# Swapping side chains on a minibinder against a gp18 domain protein

The target is a cyanophage baseplate Pam3 plug gp18 domain-containing protein from Negativicutes, possibly a single domain of it.

Target sequence: MYSVIPITAAPNQTFSCKVPVDGNNLVLHFKTRYNEVAGYWLISLTTNDVELLRNLPVLPADNILEQFGYLKIGSAYITKSDAVKEQWPTADTLGTEWSLIWSDTP

The site spans strands carrying target R33, N35, Y40, L42 and P57, and loops carrying V37, A38, the stretch from L59 to Q67, Q87 and W88. A 71-residue minibinder meets it with helix 2, helix 3 and the loop between them.

Starting binder: NYYLSPEEVLEKIKQLPPEVPEAFDDLLEMARNAKSEKTREITIEPMKEVLERFGISRENVEALVEELLSQ

Co-folded model of the target and the binder:
Amino acid sequence: MYSVIPITAAPNQTFSCKVPVDGNNLVLHFKTRYNEVAGYWLISLTTNDVELLRNLPVLPADNILEQFGYLKIGSAYITKSDAVKEQWPTADTLGTEWSLIWSDTP
Amino acid sequence: NYYLSPEEVLEKIKQLPPEVPEAFDDLLEMARNAKSEKTREITIEPMKEVLERFGISRENVEALVEELLSQ
């Protein structure tokens, strides 16, 4: 099952959402930041006030969570339509031209 | 007139605005743990982009990253 994470291009944005993982619903608290000098987005995740990961680059890798398999929080993908020419989400395009997709399996 | 060794490139990165070495460290860590070539390449490309803006050639960045990933 895939979920679209309601992320936007608001700097220092925070929000929570439920993601289904292995038959469970996890409540993930997202914190975003844009490194305006380097030109890319980062996310940090917590659950129940416990930090899971910090400053994960928001880039169109295969699975941006591939190094975090031990956390068992699913997998995630940064996608765009074919018409978008950017190589990764920038200051104005996260959540519009680029989507964060969460999967309940690795 | 000078070629920069990987060590000299790393020292130049440390002297840039702090958001740059921060990005380099974050992206290198992601590249180091990448299990696919796609993930490795996409993390290296932002490094090349930002460092080129600060006068460090893509070739010098590529050589530095190759050395660091071989460790």

Every structure and effect here comes from computer prediction, with nothing measured at the bench. Each mutant is built on and compared with the current lead, initially the starting binder. Swaps are always in the binder.

## 1. P46A

Binder P46, in helix 3, rests against target L59 and W88. The swap is predicted to boost binding, making this the current lead. Alanine keeps both contacts, and binder D26 gains a hydrogen bond to target Y40. Replacing proline probably makes the helix more regular.

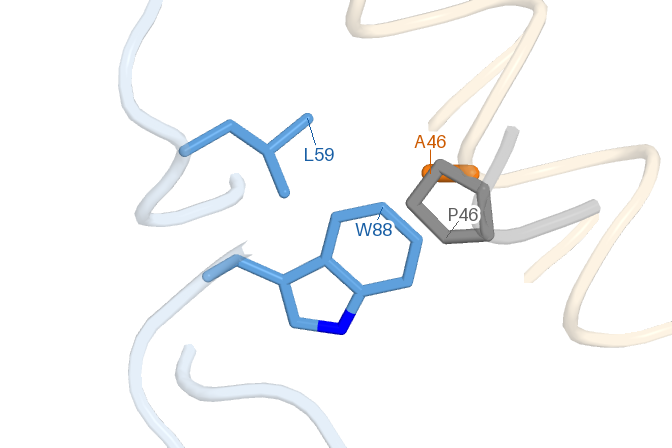
P46A beside target L59 and W88, with the old side chain gray, the new one orange and target residues blue. Here and below, any dashes link polar atoms that lie close in one sampled model; the text goes by what most predictions agree on, which may be fewer bonds.

## 2. I42W

Binder I42, in helix 3, touches target L59, P60, A61 and W88. Tryptophan is predicted to diminish binding sharply. It reaches target Q87 and hydrogen-bonds to the P60 backbone, but both it and binder A46 lose target L59. The large ring may wedge the helix away.

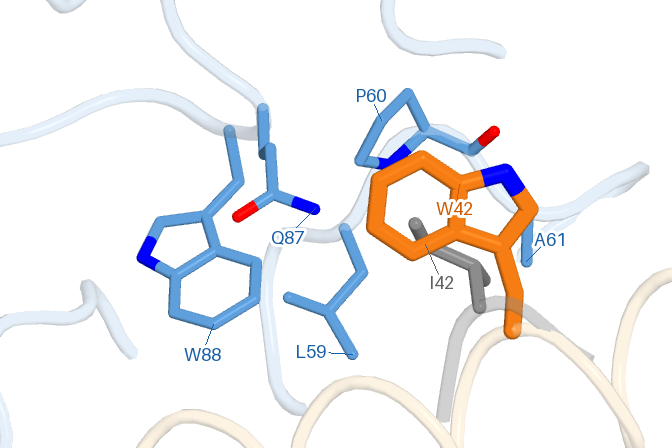
I42W with target L59, P60, A61, Q87 and W88.

## 3. M30R, E45Y, E49Y

Binder M30, in helix 2, lies on target L56, P57 and I64. In helix 3, E45 grazes target Q87 and W88, and E49 contacts W88. Predicted binding is greatly diminished. Both tyrosines touch target W88, while arginine exchanges packing on L56 and I64 for hydrogen bonds. Putting charge on a nonpolar patch may be costly, though no swap is isolated.

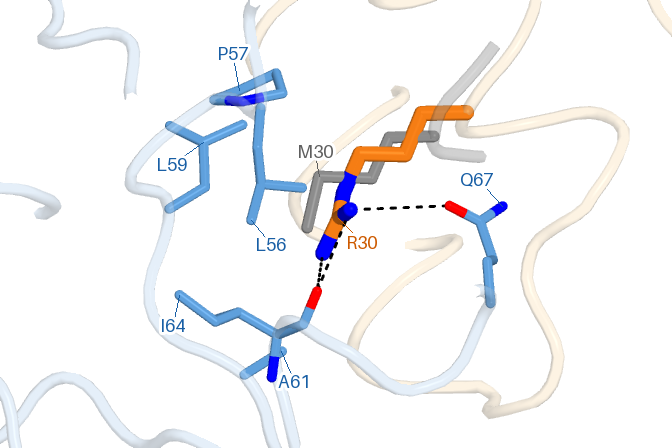
M30R with target L56, P57, I64 and Q67.

## 4. E19R, K35V

Binder E19, in helix 2, touches target V37 and hydrogen-bonds through its backbone to N35. K35, in the binder's loop, packs and hydrogen-bonds with target E66. The pair is predicted to diminish binding. Arginine sits near like-charged target R33, and valine loses lysine's side-chain bond to the E66 backbone. This mutant alone cannot separate the two.

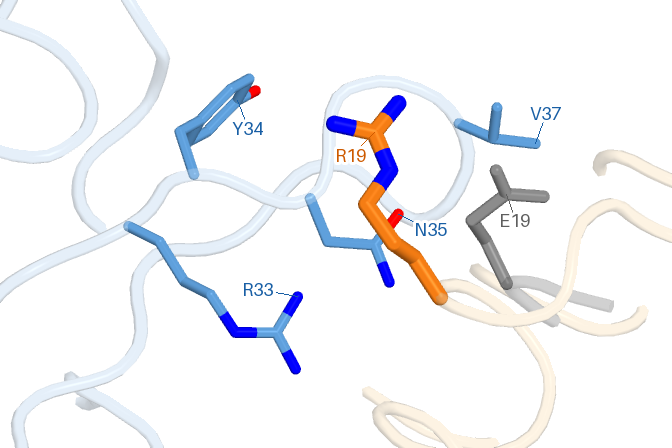
E19R with target R33, N35 and V37.

## 5. Y2P, D26N

Binder Y2 has no steady target contact; D26, in helix 2, hydrogen-bonds to target Y40 and touches L42. A boost in binding is predicted, and both swaps enter the current lead. Asparagine keeps those contacts, and proline stays off the interface. A neutral amide may suit this partly nonpolar spot, but either swap could be responsible.

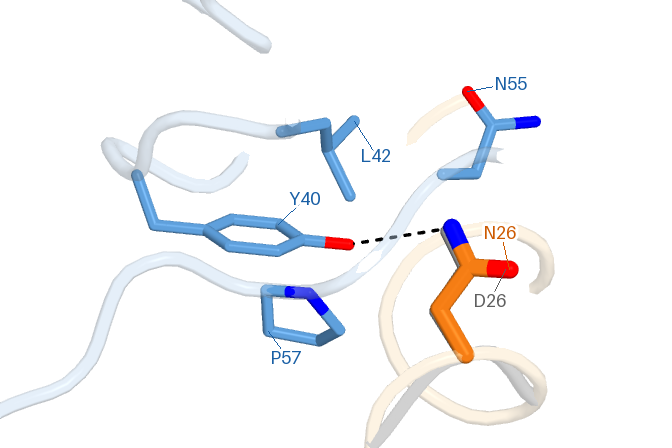
D26N with target Y40 and L42.

## 6. E22K, M30L

Binder E22, in helix 2, forms a salt bridge with target R33, and M30 contacts target P57 and I64. These swaps are predicted to diminish binding. Lysine finds no steady partner, leucine misses I64, and binder A23 and N26 lose target Y40. Charge reversal and shorter reach are both plausible causes.

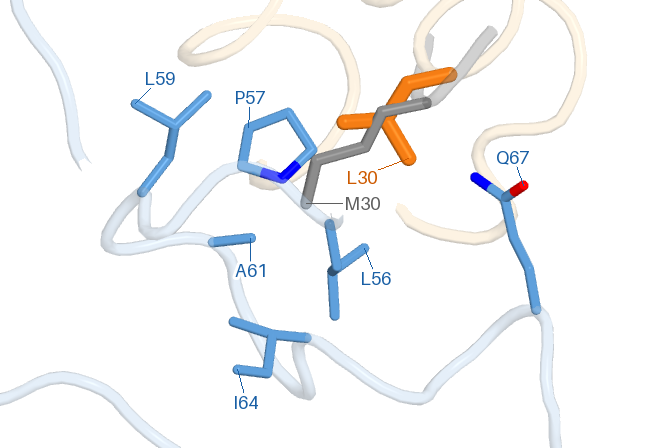
M30L with target P57, I64 and Q67.

## 7. E45K, E49Q, F54L

Binder E45 and E49 touch target W88, with E45 also hydrogen-bonding to Q87; F54, in helix 3, meets target V37. Predicted binding is essentially unchanged, so the current lead stays. Lysine and glutamine keep W88, glutamine bonds to target Q87 and the A38 backbone, and leucine only brushes V37. Gains and losses may cancel.

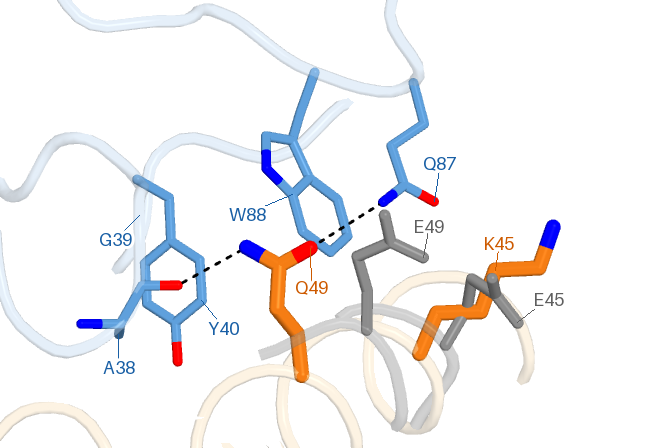
E49Q and E45K with target A38, Q87 and W88.

## 8. N1G, T43V, V50I

Binder N1 makes no steady target contact. In helix 3, T43 skims target L59 and V50 touches A38. The trio is predicted to boost binding and becomes the current lead. Isoleucine reaches target W88 as well as A38, while the other two positions gain nothing. Fuller nonpolar packing is a likely reason, though the credit is shared.

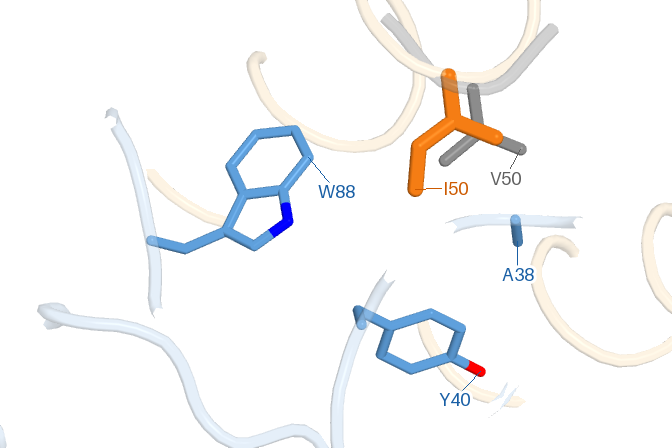
V50I with target A38, Y40 and W88.

## 9. A23Y, N26T

Binder A23, in helix 2, sits against target Y40, to which N26 hydrogen-bonds. The mutant is predicted to diminish binding severely. No reliable pose emerges, so its contacts cannot be read. Tyrosine may not fit alanine's space, and threonine may be too short for the bond.

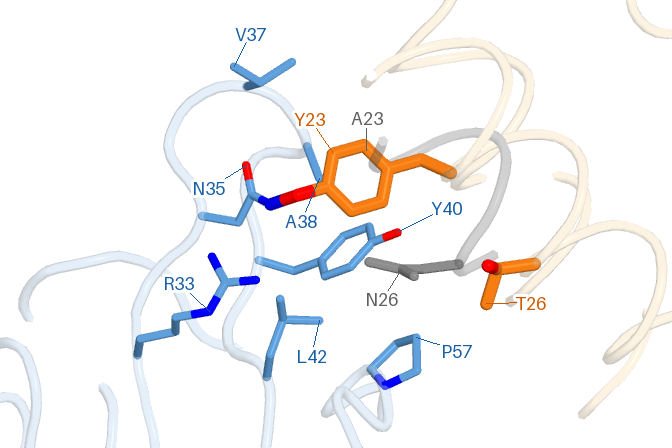
A23Y and N26T with target Y40, L42 and P57.

## 10. K38R, E49L, I50E

In helix 3, binder K38 lies along target A61 and D62, E49 touches W88, and I50 meets A38 and W88. The prediction is diminished binding. Arginine forms a salt bridge with target D62 and leucine keeps W88, but glutamate gives up W88 for a hydrogen bond to Y40. Charge in place of nonpolar packing may be the liability.

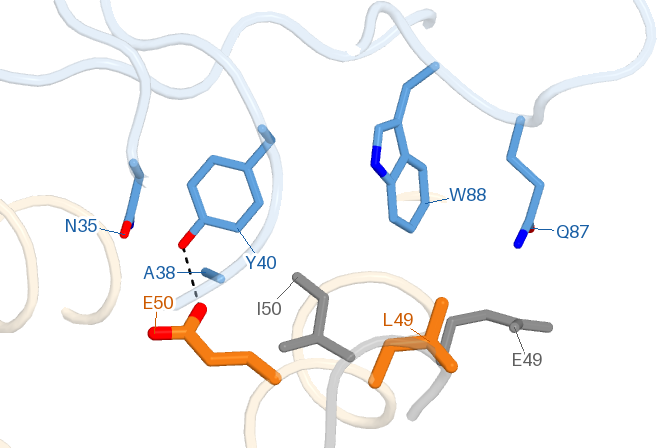
I50E and E49L with target A38, Y40 and W88.

## 11. R53Y

Binder R53, in helix 3, hydrogen-bonds to the backbone of target A38. Tyrosine is predicted to leave binding about level and is not kept. It has no steady target contact, suggesting that the arginine's bond contributes little.

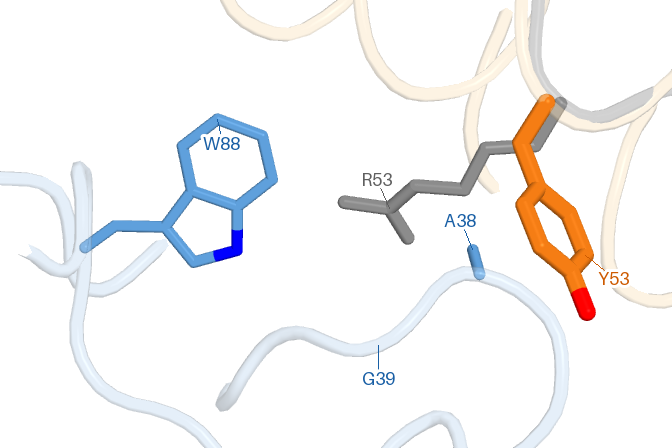
R53Y with target A38, G39 and W88.

## 12. K38I, V43G

Binder K38 contacts target A61 and D62, while V43 grazes L59. Predicted binding hardly moves, and the current lead stands. Isoleucine keeps lysine's contacts, and glycine makes no steady ones. Position 38 apparently can do without a positive charge.

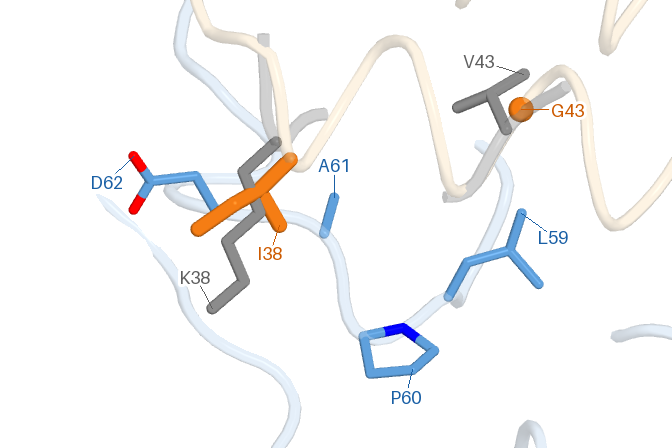
K38I and V43G with target L59, A61 and D62.

## 13. M30Y, K35D, A46D

Binder M30 covers target L56, P57 and I64, K35 meets E66 and Q67, and A46 touches L59 and W88. Together the swaps are predicted to diminish binding. Tyrosine trades packing on target I64 for a backbone bond to it. Binder D35 nears like-charged target E66, and D46 puts charge against L59 and W88. Any of these could contribute.

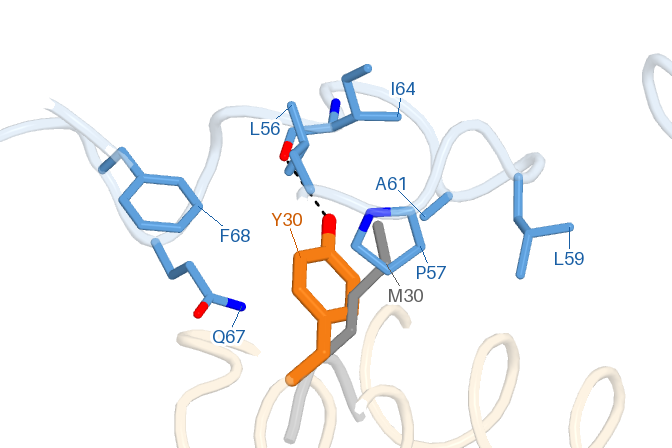
M30Y with target L56, P57, I64 and Q67.

## 14. E22Q, I42D

Binder E22 pairs with target R33, and I42 touches A61. Binding is expected to diminish. Glutamine loses the salt bridge, and aspartate only skims target P60 and A61. Losing the charge pair, the nonpolar contact or both may explain it.

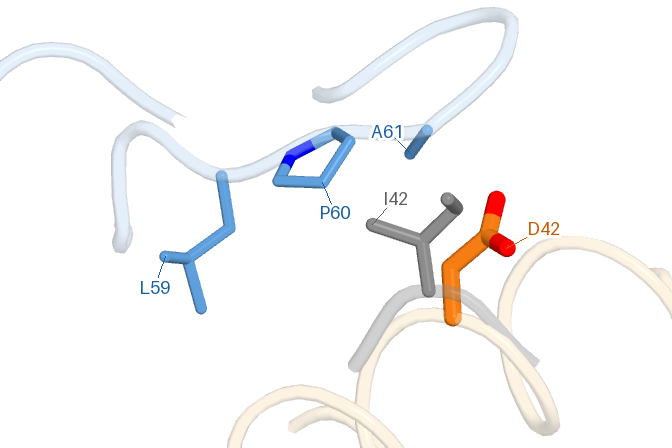
I42D with target L59, P60 and A61.

## 15. E19R

Binder E19 touches target V37 and bonds through its backbone to N35. Arginine alone is predicted to have little effect and is not adopted. Both contacts survive despite the nearby charge of target R33. This points toward K35V, or the combination, in mutant 4, although that mutant came from an earlier lead.

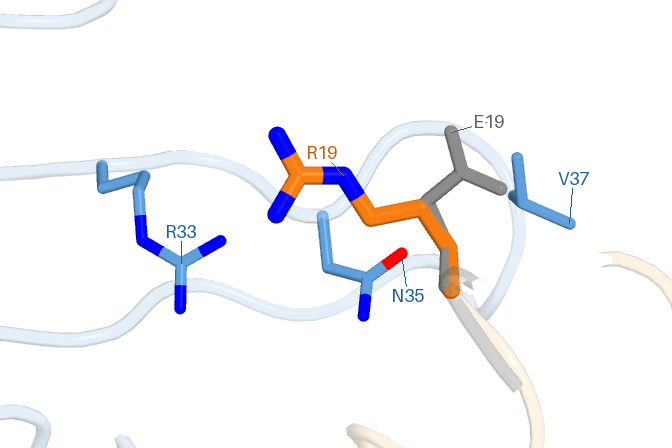
E19R with target R33, N35 and V37.

## 16. A23G, V43T, F54N

Binder A23 rests on target Y40, V43 brushes L59, and F54 contacts V37. This set is predicted to diminish binding greatly. All three new residues touch the target only lightly; binder N26 loses its bond to target Y40, and binder L27 and M30 leave P57. Glycine may unseat helix 2, though the other swaps could share the blame.

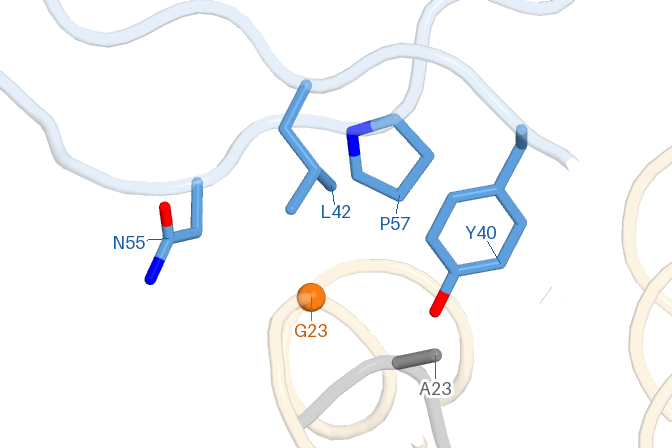
A23G with target Y40, L42, N55 and P57, the old binder laid onto the new pose.

## 17. E19D, I50V, R53Q

Binder E19 meets target N35 and V37, I50 meets A38 and W88, and R53 bonds to the A38 backbone. Diminished binding is predicted. Aspartate loses the bond to target N35, valine loses W88, and glutamine only grazes V37 and A38. Since positions 19 and 53 each tolerate another single swap, I50V is the likeliest cause.

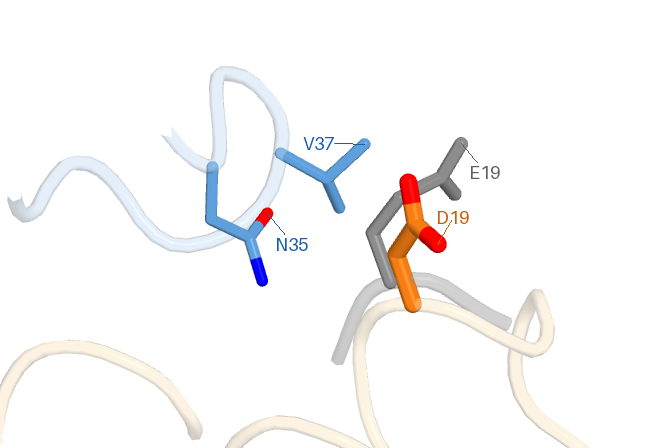
E19D with target N35 and V37.

## 18. L27Y, K35R

Binder L27, in helix 2, sits on target P57, and K35 contacts E66 and Q67. The swaps are predicted to diminish binding steeply. Tyrosine adds target Y40 and L59, arginine loses Q67, and binder S36, K38 and A46 each lose a contact. The ring may crowd the interface, but the contacts do not fully explain so large a drop.

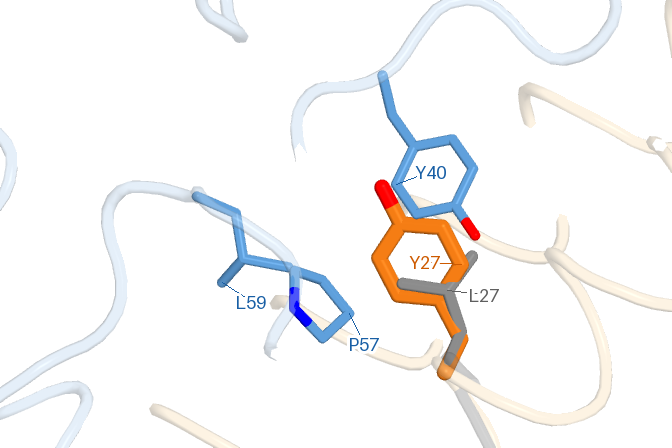
L27Y with target Y40, P57 and L59.

## What this target wants

The best design is mutant 8, carrying N1G, Y2P, D26N, T43V, P46A and V50I. It is predicted to bind far better than the start, with a confidently modelled interface.

Final binder: GPYLSPEEVLEKIKQLPPEVPEAFDNLLEMARNAKSEKTREIVIEAMKEILERFGISRENVEALVEELLSQ

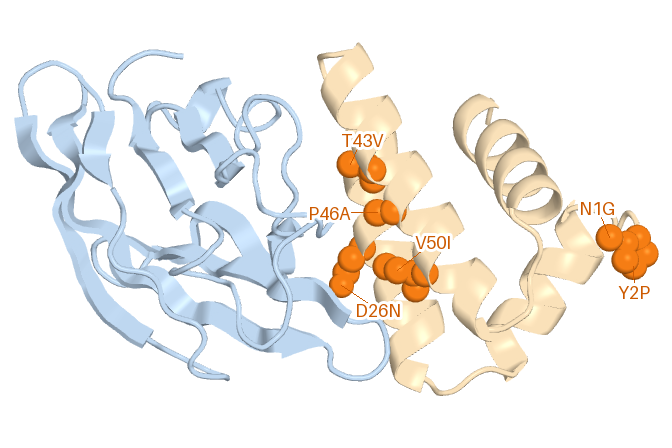
The final complex, target pale blue and binder pale orange, with side chains that differ from the start as orange spheres.

The predictions favor closely fitted nonpolar side chains: binder A23 on target Y40, L27 on P57, and M30 across L56, P57 and I64. Helix 3 adds binder I42 on target A61, A46 on L59 and W88, and I50 on A38 and W88. Only positions 42 and 46 among these are tested singly, so the other preferences are less certain.

Around this core, the predictions favor acidic binder E22 opposite target R33, neutral N26 bonding to Y40, and K35 beside E66. Binder N33, S36 and T39 hydrogen-bond to target Q67 or E66 but are never varied. Binder positions 19, 38, 43, 45, 49, 53 and 54 each accept some change.

The predictions argue against proline at binder position 46 and tryptophan at 42. Less directly, they disfavor large rings at 23, 27 and 30, glycine at 23, and charges at 30, 42, 46 and 50. Extra contacts are no gain if the side chain making them displaces its neighbors.